Engineer: How does a binder grip a helical surface where oily side chains sit right beside acidic ones? That is the problem posed by this PqqD family protein from Nocardioides, and the binder is a nanobody.

The target sequence, possibly one domain of the protein: MTALARRTSVLHVGDAARVVLLDLDDAAHPPRILTGPAAEIWAAVDGRRSLADVTQEVAEAFGAPVDEVADDVSAFVATLLREGLLQEVA

The starting nanobody: QVQLVESGGGLVQPGRSLRLSCAASGYPISVFITAWYRQAPGKQRELVASIAFGGRTNYADSVKGRFTISRDNGKNTVYLQMNSLKPEDTAVYYCNVDNGQYWGQGTQVTVSS

The predicted pose of the binder on its target:
Amino acid sequence: MTALARRTSVLHVGDAARVVLLDLDDAAHPPRILTGPAAEIWAAVDGRRSLADVTQEVAEAFGAPVDEVADDVSAFVATLLREGLLQEVA
Amino acid sequence: QVQLVESGGGLVQPGRSLRLSCAASGYPISVFITAWYRQAPGKQRELVASIAFGGRTNYADSVKGRFTISRDNGKNTVYLQMNSLKPEDTAVYYCNVDNGQYWGQGTQVTVSS
Repeated sequence: MTALARRTSVLHVGDAARVVLLDLDDAAHPPRILTGPAAEIWAAVDGRRSLADVTQEVAEAFGAPVDEVADDVSAFVATLLREGLLQEVA
Repeated sequence: QVQLVESGGGLVQPGRSLRLSCAASGYPISVFITAWYRQAPGKQRELVASIAFGGRTNYADSVKGRFTISRDNGKNTVYLQMNSLKPEDTAVYYCNVDNGQYWGQGTQVTVSS
């Protein structure tokens, strides 16, 4: 099972409505502001949930079937992994 | 910072088709509501089509059955397929993300014989 975690170098301030991210290891990027589904996805990542578990949590938050949101959640998580804001943990 | 670049506009004859593209950078569009708006001279900007988180779409009555909004999350691009174009579709078409927070520069669509 592969869980998703926030990378520890990333400071975050806010909640599931709005969160601001600042990656201390990447001074070249400006702070990122997440709202709506992006903020919900960030809030659902807790170091213990897999992509499937995160998708389920977000689907419940929006009152939507998992199948309707799965591709969109996966695409956003993939971007956060590529940009070093999330990491996979065993 | 989200940047939006529209393309695919042009001059076409009535009954023809165009496909507009909006390439987004800086943030994945999969988690935003994305939309096409249009503005004809002397008129207010109006919603044409939208696609939300989860893929649900909405259309203005004037374009239903002729226009299709879609997106490709892998290319971070939203599209507007415009079929059976009419002179009344003549307008500048704008890509919009996050309920008006981010706008493109617009692309002109002119339908005329």

Analyst: Every structure and outcome here is a prediction, with no measured affinity behind it. Numbering runs sequentially along each chain, without an antibody scheme.

The binder's Phe53, in CDR2, lies against the target's Pro37, Val58, Phe62, Val69, Asp72 and Val73. In CDR1, Tyr27, Pro28 and Val31 meet target Phe76. Binder Ser30, Gly54, Arg71 and Asn73 make polar contacts with target Asp72.

Engineer: Say we put S30I, V31E, F53W and G54K into the binder. Gain, loss, or no real change in binding?

Analyst: A large predicted loss, with no reliable bound structure. Glu31 brings charge to a nonpolar contact, Trp53 adds bulk, and both residues 30 and 54 had hydrogen bonds to target Asp72 at stake. Any of these could matter.

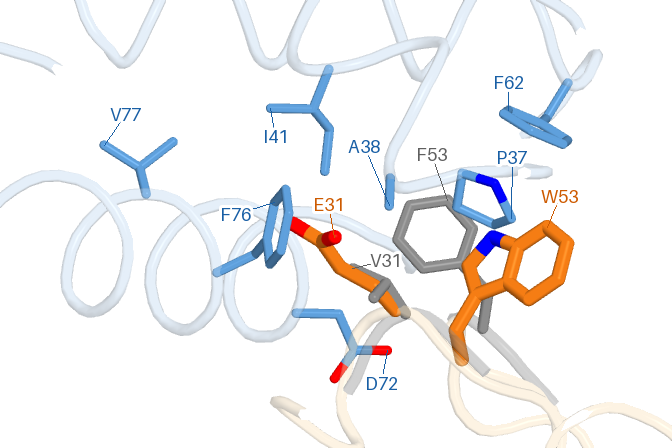
F53W and V31E overlaid on the earlier pose near target Pro37, Phe62 and Phe76, with old side chains gray, new ones orange and target residues blue. Throughout, dashed lines are the polar contacts of just the one model drawn; only those that persist from model to model count as bonds in the text.

Engineer: Verdict on F53I alone?

Analyst: Strongly detrimental in the prediction, and no convincing pose emerges. Isoleucine is still hydrophobic, but it probably cannot span the target pocket from Pro37 to Phe62 as the flat ring does.

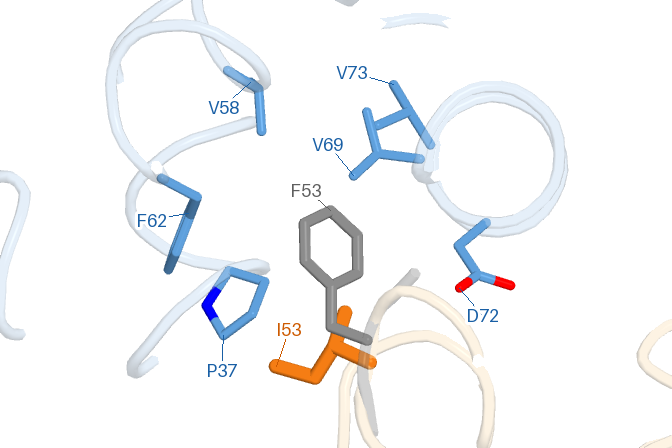
F53I overlaid on the earlier pose, among target Pro37, Val58, Phe62 and Val73.

Engineer: Suppose F53K were introduced. What would happen to binding?

Analyst: It is predicted to weaken sharply, leaving the placement uncertain. Target Asp72 offers a nearby countercharge, but the pocket is mostly nonpolar and likely a poor home for lysine.

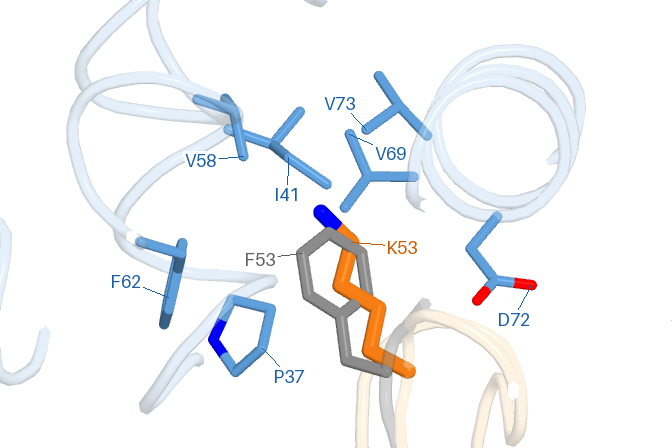
F53K overlaid on the earlier pose, near target Phe62, Val69 and Asp72.

Engineer: Say we combine F53V and G55T. Gain or loss?

Analyst: A large computed loss, without a dependable pose. Valine would fill even less of the pocket than isoleucine. Binder Gly55 only grazes target Glu68 and Asp72, and threonine's effect there cannot be separated out.

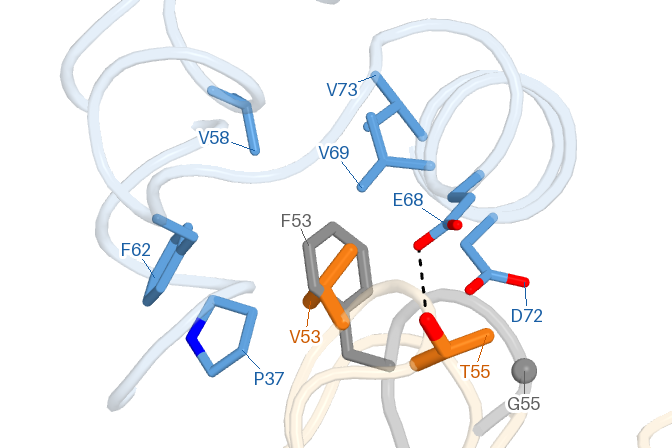
F53V and G55T with target Phe62, Glu68, Val69 and Asp72.

Engineer: Verdict on V31I with F53H?

Analyst: Predicted to be very detrimental, and the complex is unresolved. Histidine keeps a ring, but a smaller, more polar one. Ile31 adds bulk where valine meets target Pro37, Ala38 and Phe76. Either mutation might contribute.

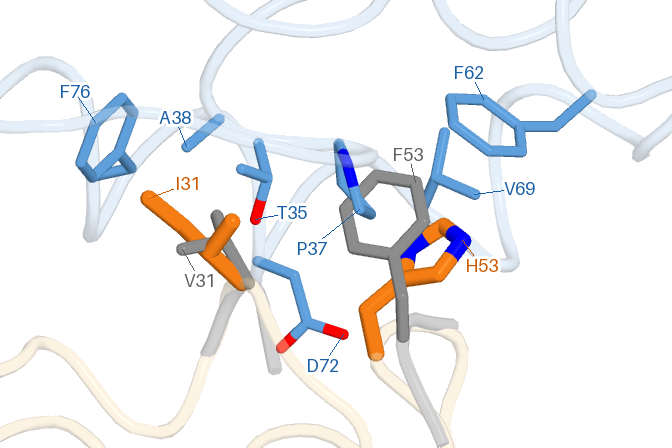
F53H and V31I overlaid on the earlier pose, near target Pro37, Ala38, Phe62 and Phe76.

Engineer: Suppose we introduce Y27W, P28E, G54L and D98E?

Analyst: Binding is expected to weaken greatly, and no trustworthy pose remains, even with Phe53 intact. Binder Tyr27 rested on target Leu34 and Phe76, and Pro28 on Phe76 and Thr79. Leu54 might crowd target Asp72, while Asp98 in CDR3 had only brushed target Thr35. The cause could lie in several places.

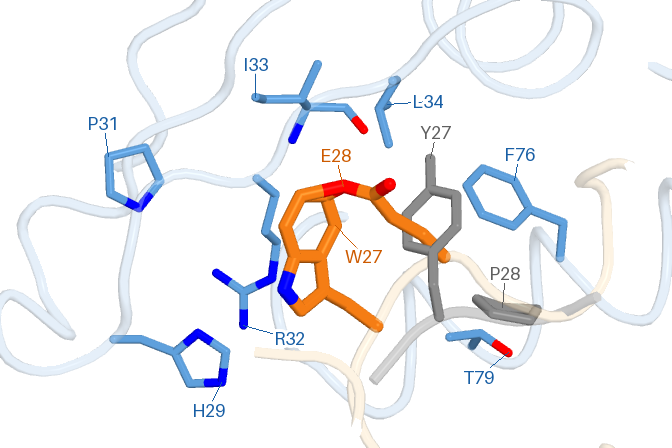
Y27W and P28E with target Leu34, Phe76 and Thr79.

Engineer: Say we make S30G, V31A, F53I and G55T. Gain or loss?

Analyst: A large predicted loss, with no settled pose. F53I was already damaging alone. Gly30 also removes a hydroxyl that bonded to the target backbone, and Ala31 offers less surface to target Phe76.

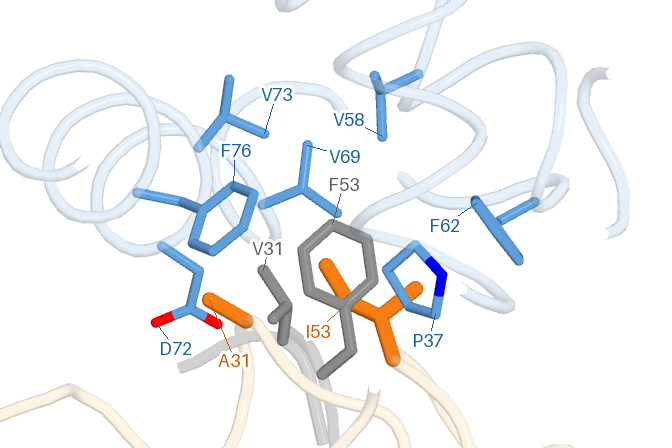
F53I and V31A with target Pro37, Phe62, Val73 and Phe76.

Engineer: Verdict on S30M with N58D?

Analyst: Beneficial, by prediction. Binder Ser30 hydrogen-bonded to the backbone of target Asp72, whereas Met30 lies across Asp72, Ala75 and Phe76. The wider nonpolar contact plausibly outweighs the lost bond and Tyr27's lost contact with Phe76. Binder residue 58 has no stable target contact in either form, though a contribution cannot be excluded. Both mutations carry forward.

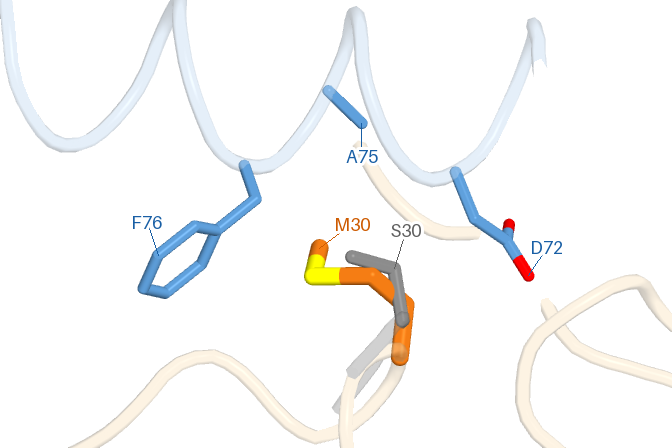
S30M with target Asp72, Ala75 and Phe76.

Engineer: Suppose F32N is added to that design. What happens?

Analyst: Binding would probably weaken, the prediction says. Binder Phe32 hardly reached target Thr35, while Asn32 hydrogen-bonds to its side chain and to the backbone of Thr35 and Ala38. Binder Asp98 also bonds to Thr35, and Val31 reaches target Asp72. But Tyr27 leaves target Leu34, and Met30 leaves Asp72. In this setting, the new bonds may not repay the disturbed packing, so Phe32 stays.

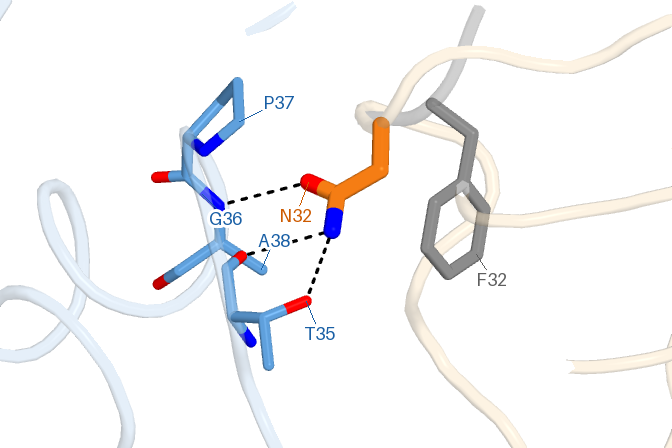
F32N with target Thr35, Gly36, Pro37 and Ala38.

Engineer: Say we make M30S and G54A. Gain or loss?

Analyst: A large modelled loss, with no credible pose. Ser30 gives up methionine's packing, but the starting design held a pose with serine, so suspicion falls on Ala54. Glycine's backbone bonds to target Asp72, and even a methyl group might crowd that approach or strain the loop.

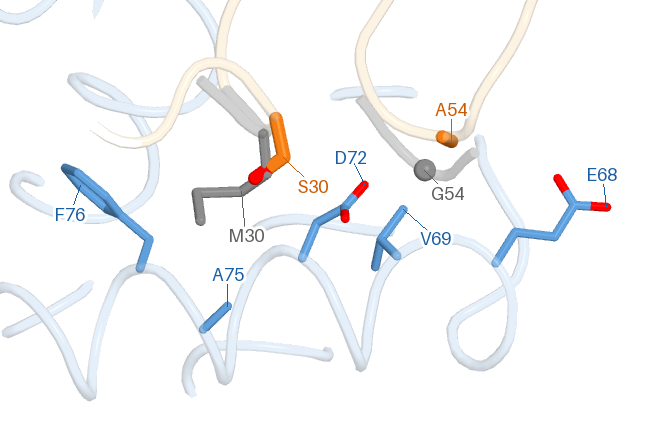
M30S and G54A with target Glu68, Asp72, Ala75 and Phe76.

Engineer: Verdict on M30V?

Analyst: Predicted to be beneficial, giving the best design so far. Val30 keeps the contacts with target Asp72 and Phe76 but drops Ala75. The contacts alone don't explain the gain, though a compact side chain may cost less to immobilize.

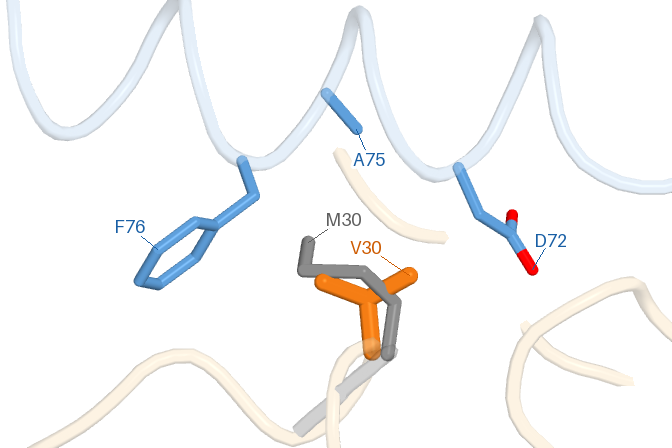
M30V with target Asp72, Ala75 and Phe76.

Engineer: Suppose Y27H, F53H, G55I and R56G go in together?

Analyst: Predicted binding falls steeply, and the pose is undetermined. In the best design so far, Phe53 also reaches target Ile41, and binder Arg56 forms a salt bridge with target Glu68. This candidate replaces that ring, removes that charge and shrinks the aromatic residue on target Leu34 and Phe76.

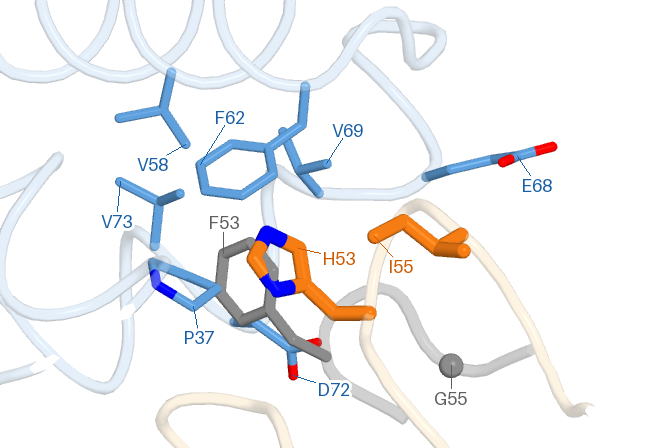
F53H and G55I with target Phe62, Glu68, Val69 and Asp72.

Engineer: Say we pair F53I with G55K. Gain or loss?

Analyst: A large predicted loss, again without a firm pose. Lys55 would sit near the target's acidic residues, but any attraction apparently cannot make up for isoleucine in the pocket.

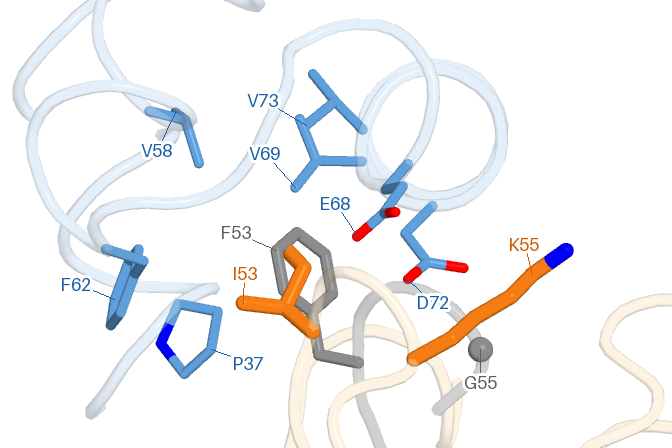
F53I and G55K with target Phe62, Glu68 and Asp72.

Engineer: Verdict on I29L, V30M, F32N and G55Q?

Analyst: Beneficial in the prediction, and all four carry forward. Gln55 makes a backbone hydrogen bond to target Asp72, which glycine only skimmed, and Met30 regains target Ala75. Binder Leu29 and Asn32 make no lasting target contact. Meanwhile Pro28 loses target Thr79, and Phe53 loses Ile41.

The new bond is a plausible contributor, but no mutation is isolated. Asn32 was unfavorable alone and methionine trailed valine, so their effects may depend on their neighbors.

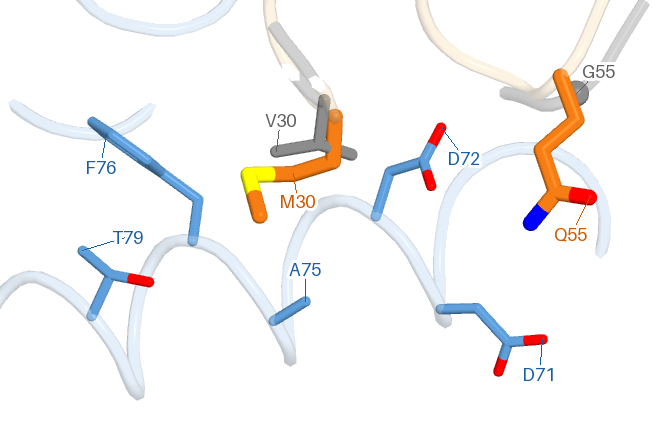
V30M and G55Q with target Asp72, Ala75 and Phe76.

Engineer: Suppose we then introduce V31P, F53Y, G54Y and R56E?

Analyst: Binding is expected to weaken drastically, with no clear pose. Pro31 constrains CDR1, Tyr53 brings a hydroxyl into the oily pocket, and Tyr54 adds bulk beside target Asp72. Glu56 would likely repel target Glu68, arginine's former partner. Their separate costs are unknown.

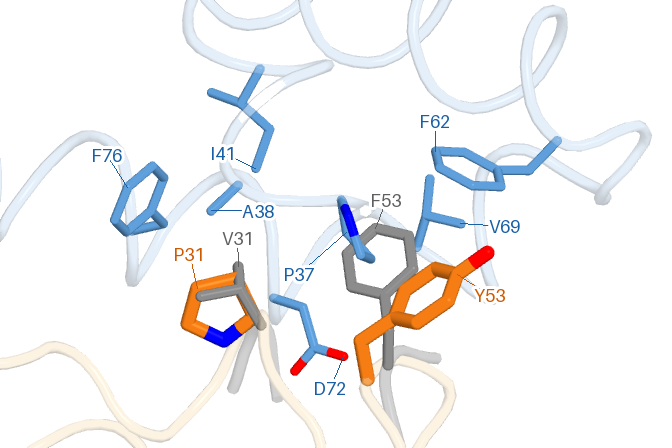
F53Y and V31P with target Pro37, Ala38, Phe62 and Phe76.

Engineer: Say we make P28F, A52K, F53R and Q55L. Gain or loss?

Analyst: A large computed loss, and the binder cannot be placed reliably. Arg53 puts charge in the pocket, as lysine did. The other mutations alter binder residue 28 against target Phe76, and residues 52 and 55 beside target Asp72, so they may add to the damage.

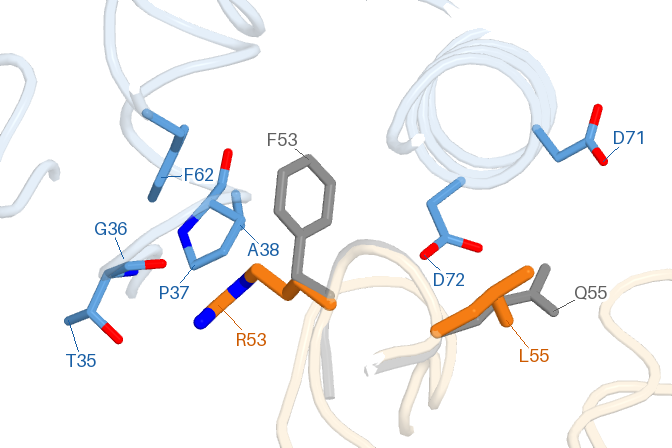
F53R and Q55L overlaid on the earlier pose, near target Pro37, Phe62 and Asp72.

Engineer: Verdict on V31I with Q55S?

Analyst: Strongly detrimental, as predicted from a shifted pose. Ile31 keeps valine's contacts and adds target Asp72, but Ser55 loses the backbone bond to that aspartate. Binder Met30 comes away from target Asp72, Ala75 and Phe76, while Asn32 and Asp98 bond to target Thr35. As with F32N alone, bonds to Thr35 accompany lost packing, which suggests a poor trade.

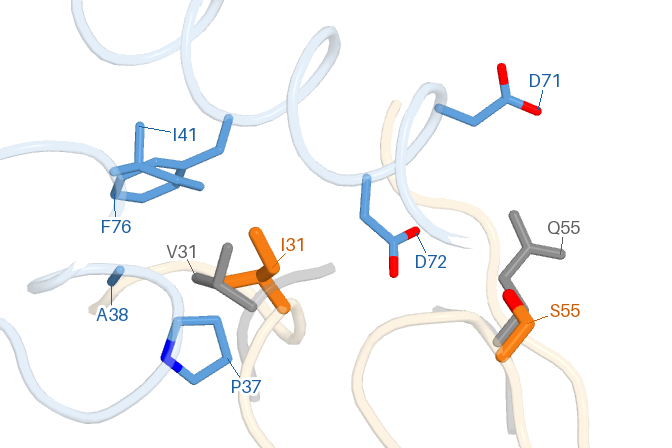
V31I and Q55S with target Pro37, Ala38, Asp72 and Phe76.

Engineer: Which design comes out best overall?

Analyst: The one carrying I29L, S30M, F32N, G55Q and N58D. Its predicted binding is far better than the start's, though confidence in the interface is only moderate.

Its sequence: QVQLVESGGGLVQPGRSLRLSCAASGYPLMVNITAWYRQAPGKQRELVASIAFGQRTDYADSVKGRFTISRDNGKNTVYLQMNSLKPEDTAVYYCNVDNGQYWGQGTQVTVSS

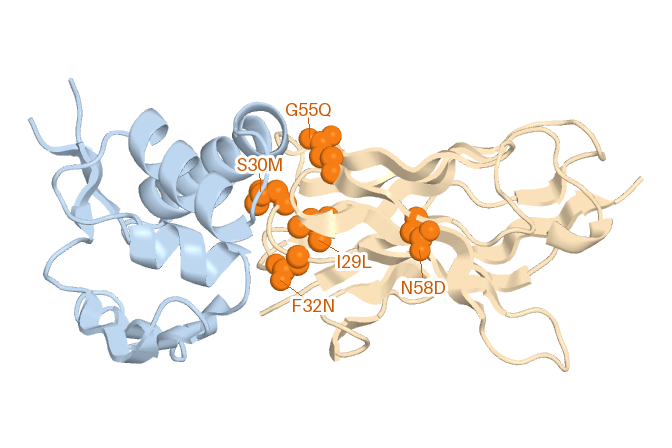
The final complex, with the target pale blue, the binder pale orange and side chains that differ from the start as orange spheres.

Engineer: So what does this target want from a binder?

Analyst: The predictions favor phenylalanine at binder position 53, in the pocket lined by target Pro37, Val58, Phe62, Val69 and Val73. Every candidate replacing it fares far worse, although only isoleucine and lysine appear alone. They also favor nonpolar cover for target Phe76, from Pro28, Val31 and methionine or valine at position 30.

Target Asp72 is the polar anchor, held by the backbone of binder Gly54 and Gln55, the framework side chain of Asn73 and a salt bridge from Arg71. Binder Arg56 pairs with target Glu68.

The modelled results argue against charge or smaller side chains at position 53 and, less directly, against any side chain at 54. They also caution against gaining hydrogen bonds to target Thr35 at the expense of CDR1 packing.